# Mutating a minibinder against a Bacteroides DUF4248 protein

The target was a DUF4248 domain-containing protein from Bacteroides.

Target sequence: MSAINEERTFRIQSYGKSELAALYMPYVARKSAAETLRKWIAKIPGLTEALEQAGLLPTDRRYTPLQVKLIVDALGEP

Starting binder sequence: SSREEREAAFVAYLEETGEREALKEAYRRYREEGGEEAEKEFEKIIDNAFDEALSFGLTLTEFDEVIEEILAEVQ

The predicted pose of the binder on its target:
Amino acid sequence: MSAINEERTFRIQSYGKSELAALYMPYVARKSAAETLRKWIAKIPGLTEALEQAGLLPTDRRYTPLQVKLIVDALGEP
Amino acid sequence: SSREEREAAFVAYLEETGEREALKEAYRRYREEGGEEAEKEFEKIIDNAFDEALSFGLTLTEFDEVIEEILAEVQ
Repeated sequence: MSAINEERTFRIQSYGKSELAALYMPYVARKSAAETLRKWIAKIPGLTEALEQAGLLPTDRRYTPLQVKLIVDALGEP
Repeated sequence: SSREEREAAFVAYLEETGEREALKEAYRRYREEGGEEAEKEFEKIIDNAFDEALSFGLTLTEFDEVIEEILAEVQ
């Protein structure tokens, strides 16, 4: 086996909402990050609707892998 | 599909409007003072910049790269 890759690698998997937001925007206060990401998602045409169709509820604390893929496809990787 | 051109146009826009300097000053104030008021002022400027970045066709990833480079200039 080659040496283990030491670089950070983003993977499509479940993330906490604050956790994913912090990966995108480390410069925003952690307590504000999830709400900020939610606001930014809402600015992307069709993305909120797609997430809702994929099962996202306002009270969820995490995104599922499918929801993360939808976000990344629209916004790019963190 | 010229990512570099869109990013350069956005960076130039931030310089022409004075937003690059306003962003750095708000970040400096947030880091030095802390507190809810400075934090919200910085977040408002970031929100506005993201709106503008979308009008240039940037993704969040590209926007973050630009912002992080600018903020790194502040000690």

All structures and binding outcomes described here were computed, not measured.

## 1. Aspartate 64 to methionine

Predicted engagement of the target waned sharply when binder aspartate 64 became methionine. In helix 4, Asp64 had rested against target Tyr27 and hydrogen-bonded to it. Methionine is poorly suited to that bond, and the candidate could not be placed reliably on the target. The starting design remained the incumbent, the best so far.

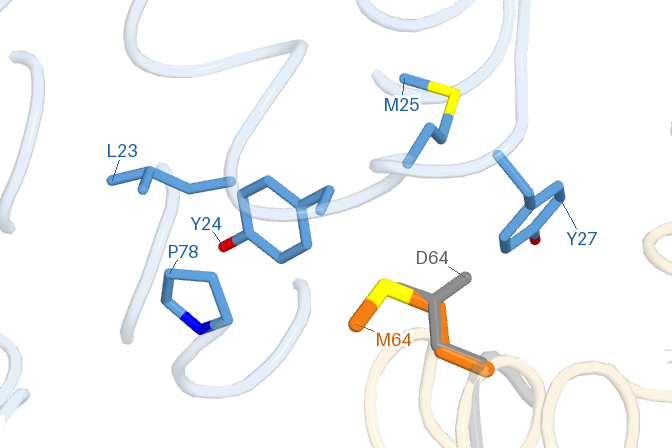
Aspartate 64 (gray) to methionine (orange), with target residues in blue, including Tyr24, Met25 and Tyr27. In every panel, a dashed line is a polar contact in that particular model; the description keeps to bonds found in a majority of the models.

## 2. Threonine 61 to alanine

In terms of predicted binding, threonine 61 to alanine made the binder inferior to the incumbent. Alanine kept this helix 4 position's backbone-to-backbone hydrogen bond with target Leu75 and its contact with Gly76. It lacked the hydroxyl that had bonded to the target backbone at Leu75 and Glu77, which probably explained the decline.

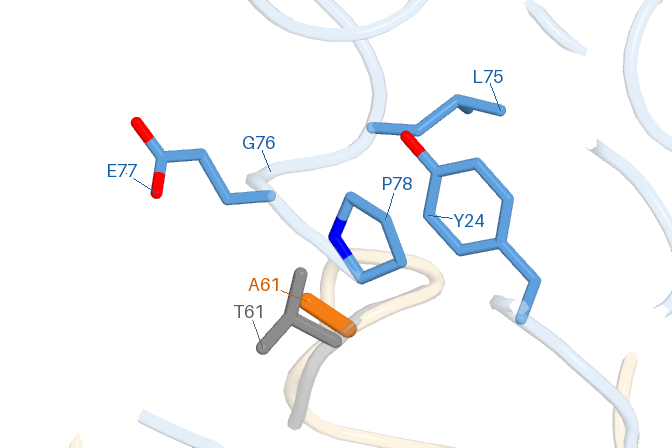
Threonine 61 to alanine, with target Leu75, Gly76 and Glu77.

## 3. Aspartate 64 to leucine

As for aspartate 64 to leucine, the binder was predicted to end up binding far worse. Leucine resembles aspartate in shape, but its side chain cannot hydrogen-bond to target Tyr27. No dependable bound arrangement emerged.

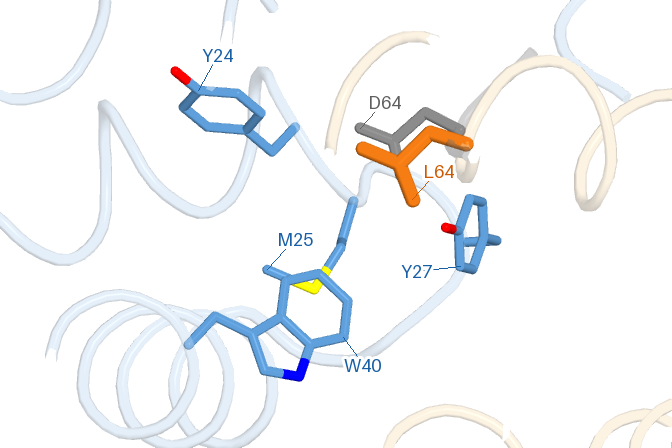
Aspartate 64 to leucine, with target Tyr24, Tyr27 and Trp40.

## 4. Aspartate 64 to glutamine

Modelled engagement by the aspartate 64 to glutamine variant waned greatly. Glutamine retained the hydrogen bond to target Tyr27 and also touched Tyr24, while binder Glu39 lost its salt bridge to target Lys31. Hydrogen bonding alone therefore seemed insufficient at position 64, and aspartate's charge or short reach may have mattered.

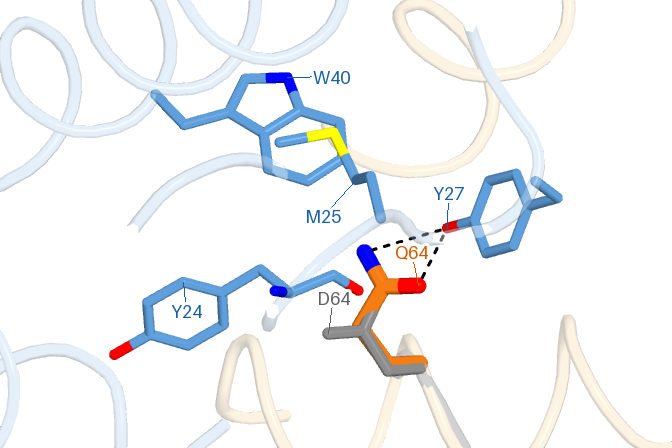
Aspartate 64 to glutamine, with target Tyr24, Tyr27 and Trp40.

## 5. Isoleucine 67 to tryptophan

In computed binding, isoleucine 67 to tryptophan left the candidate far inferior to the incumbent. Ile67, in helix 4, had lain against target Tyr27. The much larger indole may have crowded that ring, though the complex was too uncertain to show it.

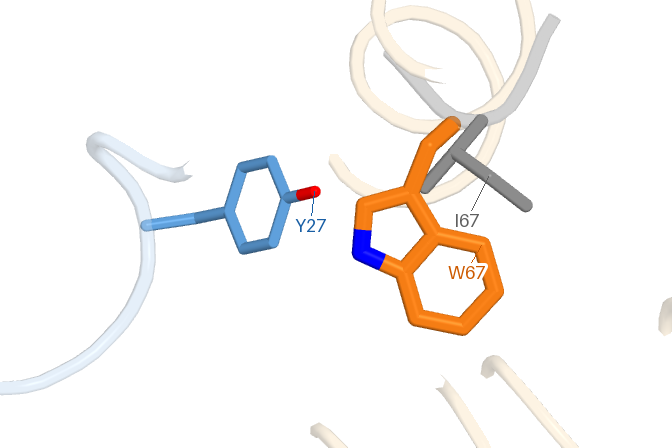
Isoleucine 67 to tryptophan, with target Tyr27.

## 6. Aspartate 64 to phenylalanine

With aspartate 64 to phenylalanine, the binder was expected to bind far worse. An aromatic ring might in principle stack on target Tyr27, but no convincing complex formed. Like the other replacements here, phenylalanine removed a small, negatively charged hydrogen-bond acceptor.

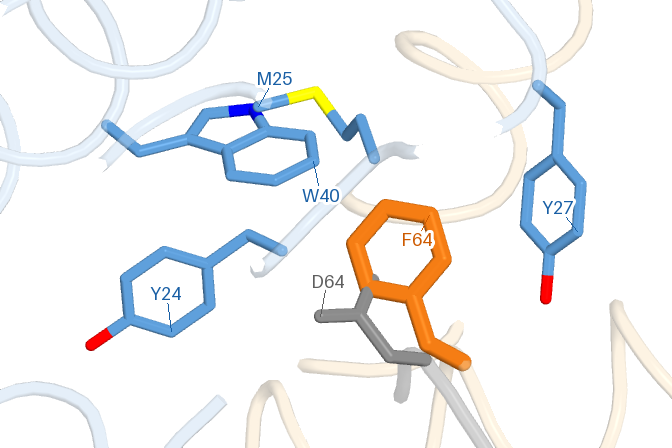
Aspartate 64 to phenylalanine, with target Tyr24, Tyr27 and Trp40.

## 7. Leucine 71 to arginine

Predicted engagement fell steeply with leucine 71 to arginine. Leu71 had extended the nonpolar surface that helix 4 presented to target Tyr27. A long, charged side chain plausibly suited that role poorly, and the candidate's position on the target was left uncertain.

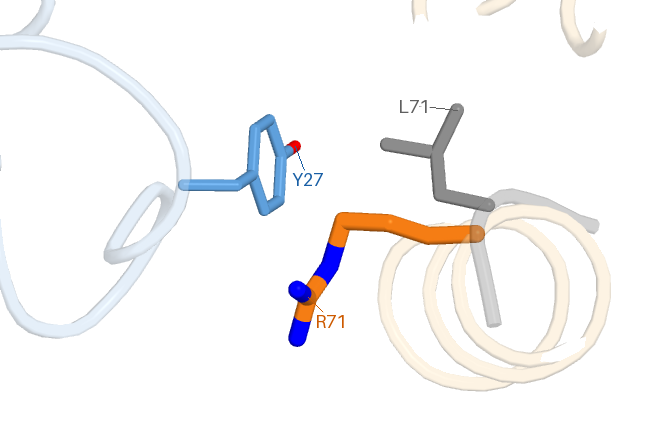
Leucine 71 to arginine, with target Tyr27.

## 8. Glutamate 43 to tryptophan

In terms of modelled binding, glutamate 43 to tryptophan made the binder far inferior to the incumbent. Glu43, in helix 3, had hydrogen-bonded to target Ser32. Tryptophan yielded no trustworthy placement, perhaps because its rings needed more room than the site offered.

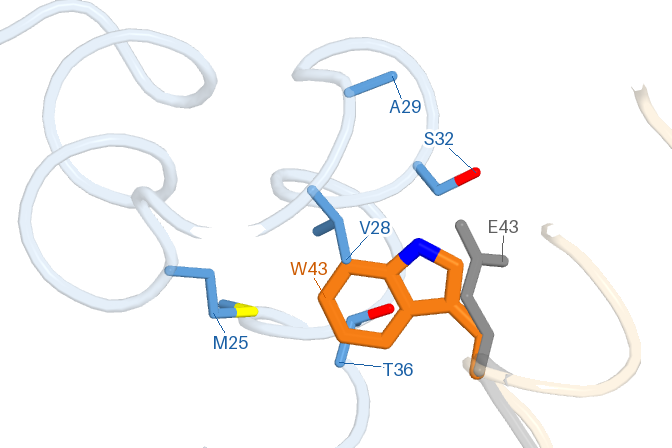
Glutamate 43 to tryptophan, with target Val28, Ser32 and Thr36.

## 9. Threonine 59 to asparagine

As for threonine 59 to asparagine, the binder ended up with better predicted binding. In the loop before helix 4, Thr59 had only grazed target Leu75, whereas Asn59 settled against it. Asparagine often suits the turn leading into a helix and may have helped seat this loop. The candidate became the incumbent.

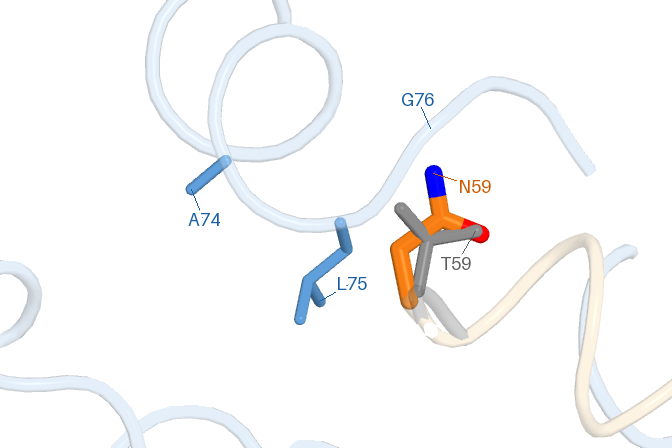
Threonine 59 to asparagine, with target Ala74, Leu75 and Gly76.

## 10. Leucine 60 to tyrosine

Computed engagement by the leucine 60 to tyrosine variant waned severely. At the start of helix 4, Leu60 had nestled among target Tyr24, Trp40 and Leu75. Tyrosine kept those neighbours, reached target Glu77 and Pro78, and hydrogen-bonded to the Tyr24 backbone. Elsewhere, however, binder Ile46 parted from target Tyr27, and binder Glu39 from target Lys31. The larger ring may have gained local contacts at the expense of overall fit.

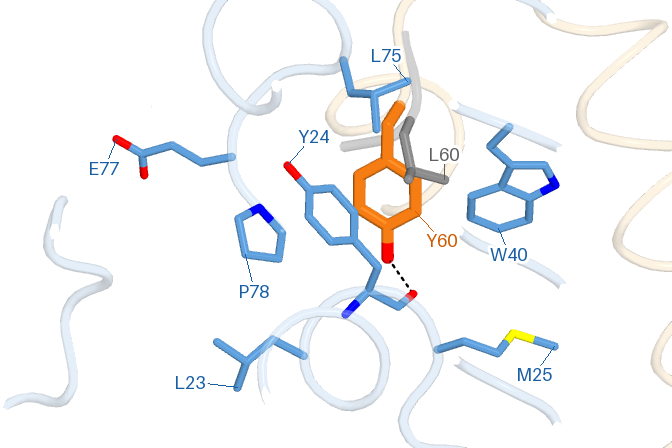
Leucine 60 to tyrosine, with target Tyr24, Trp40, Leu75, Glu77 and Pro78.

## 11. Serine 55 to arginine

In predicted binding, serine 55 to arginine made the binder superior to the incumbent. Neither residue at this helix 3 position touched the target consistently, and binder Asp47 lost its salt bridge to target Lys39, so the contacts did not explain the gain. Arg55 was carried forward with Asn59.

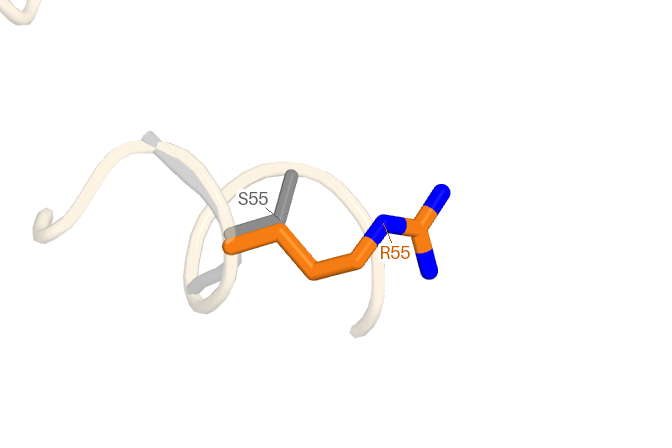
Serine 55 to arginine, with no target residue near enough to be drawn.

## 12. Tyrosine 30 to phenylalanine

After the mutation of tyrosine 30 to phenylalanine, the binder was computed to bind far worse. From helix 2, Tyr30 had brushed target Tyr27, Val28 and Ala29. Without the hydroxyl, the light touch on Val28 vanished, and binder Thr61 lost a hydrogen bond to the backbone of target Leu75. These modest changes hardly accounted for so large a decline.

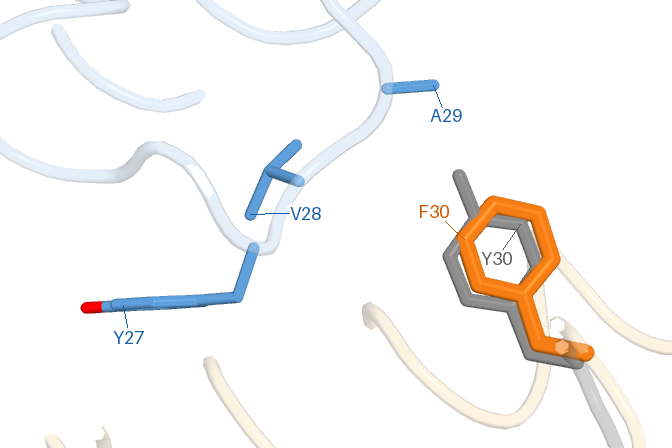
Tyrosine 30 to phenylalanine, with target Tyr27, Val28 and Ala29.

## 13. Leucine 60 to glutamate

Expected engagement dropped sharply with leucine 60 to glutamate. The candidate found no well-defined position on the target. Burying a carboxylate where leucine had met target Tyr24, Trp40 and Leu75 would probably be costly, since the charge would have to shed its water.

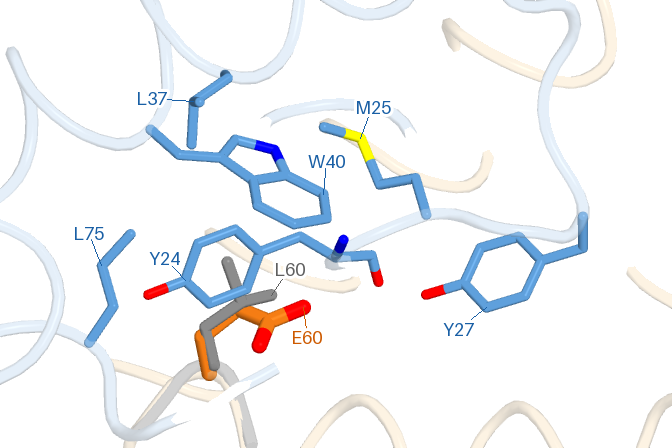
Leucine 60 to glutamate, with target Tyr24, Trp40 and Leu75.

## 14. Glutamate 43 to lysine

In terms of computed binding, glutamate 43 to lysine was far inferior to the incumbent. Glu43 had touched target Val28 and hydrogen-bonded to Ser32, whereas lysine merely leaned on Ser32. Salt bridges from binder Glu39 and Asp47 to target Lys31 and Lys43, respectively, also disappeared. Positive charge may have been unwelcome beside this lysine-rich stretch of the target.

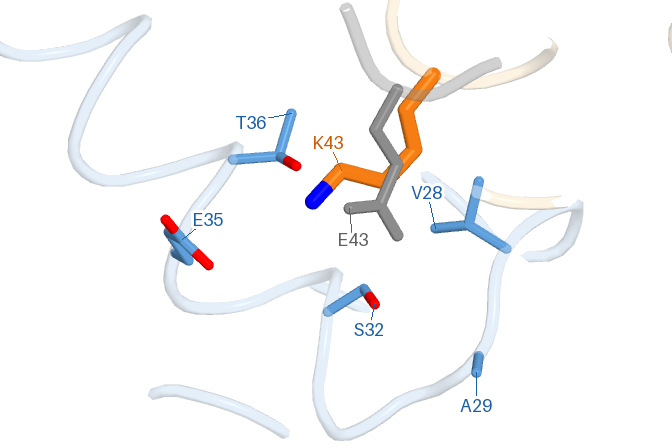
Glutamate 43 to lysine, with target Val28, Ser32 and Glu35.

## 15. Glutamate 43 to arginine

As for glutamate 43 to arginine, modelled binding ended up far worse. Arginine touched target Ser32 and formed a salt bridge with Glu35, but gave up the Val28 contact and the Ser32 hydrogen bond. Binder Glu39 again separated from target Lys31. The new ion pair apparently could not offset the cost of a long, positive side chain here.

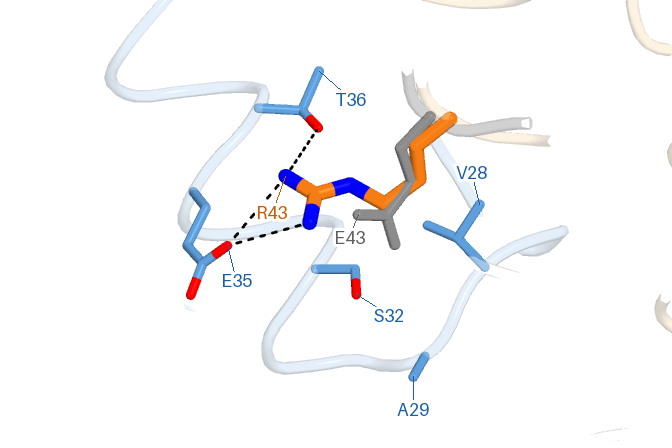
Glutamate 43 to arginine, with target Val28, Ser32 and Glu35.

## 16. Glutamate 43 to isoleucine

Predicted engagement of the target by the glutamate 43 to isoleucine variant intensified. Isoleucine kept the contact with target Val28 while surrendering the hydrogen bond to Ser32. Binder Glu39 left target Lys31, touched Val28, and bonded to Ser32 and the Ala29 backbone. A similar shift had accompanied arginine, so the likelier advantage was a compact, nonpolar partner for Val28. Ile43 joined Arg55 and Asn59 in the new incumbent.

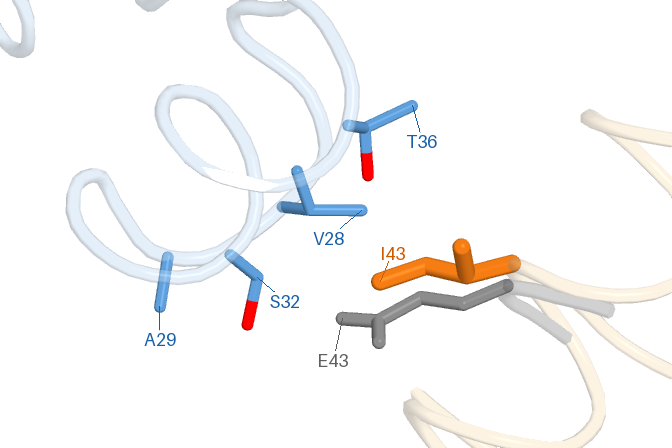
Glutamate 43 to isoleucine, with target Val28, Ala29 and Ser32.

## 17. Isoleucine 67 to asparagine

In expected binding, isoleucine 67 to asparagine put the binder roughly on par with the incumbent. Asparagine only skimmed target Tyr27, and binder Phe63 lost contact with target Trp40, while binder Tyr30 closed against target Val28. Position 67 seemed to tolerate a small polar residue better than a bulky one. The incumbent kept Ile67.

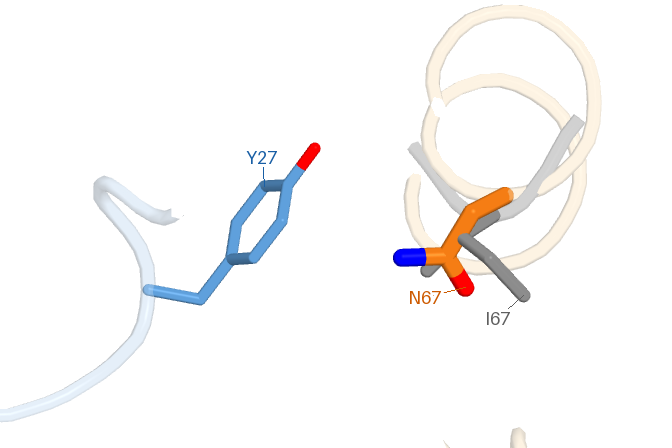
Isoleucine 67 to asparagine, with target Tyr27.

## The final design

The best design combined glutamate 43 to isoleucine, serine 55 to arginine and threonine 59 to asparagine. It was predicted to bind far better than the starting design, through a confidently modelled interface.

Final binder sequence: SSREEREAAFVAYLEETGEREALKEAYRRYREEGGEEAEKEFIKIIDNAFDEALRFGLNLTEFDEVIEEILAEVQ

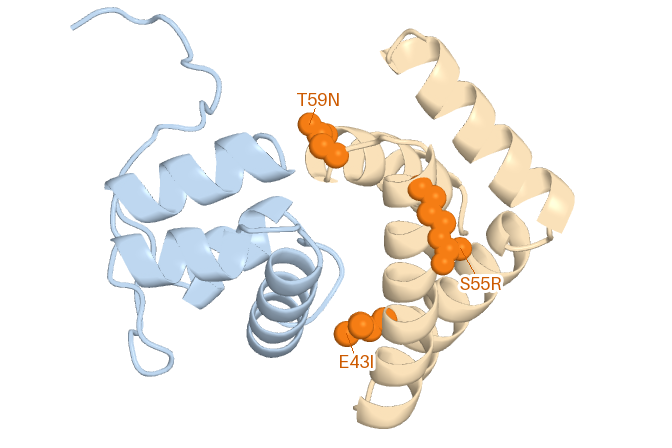
The whole final complex, with the target pale blue, the binder pale orange and the mutated side chains as orange spheres.

## What this target wants from a binder

The predictions favored nonpolar side chains around target Tyr27 and Trp40. Binder Phe42, Ile46, Ile67 and Leu71 met Tyr27, while binder Ile46, Phe50, Leu60 and Phe63 met Trp40. Acidic residues on helix 3 bordered this core: binder Asp47 paired with target Lys39 and Lys43 and hydrogen-bonded to Trp40, binder Asp51 paired with target Lys43, and binder Glu39 bonded to target Ala29 and Ser32.

Among the binder positions varied, the predictions preferred a compact hydrophobic residue at 43, asparagine at 59, leucine at 60 and threonine's hydroxyl at 61. They also favored Arg55 and Tyr30, for unclear reasons, and Asp64 over every replacement tried, although it was not among the final complex's steady contacts. They disfavored bulky aromatics at 43, 60, 64 and 67, positive charge at 43 and 71, and negative charge at 60, and new contacts did not rescue a side chain that seemed ill suited to its site.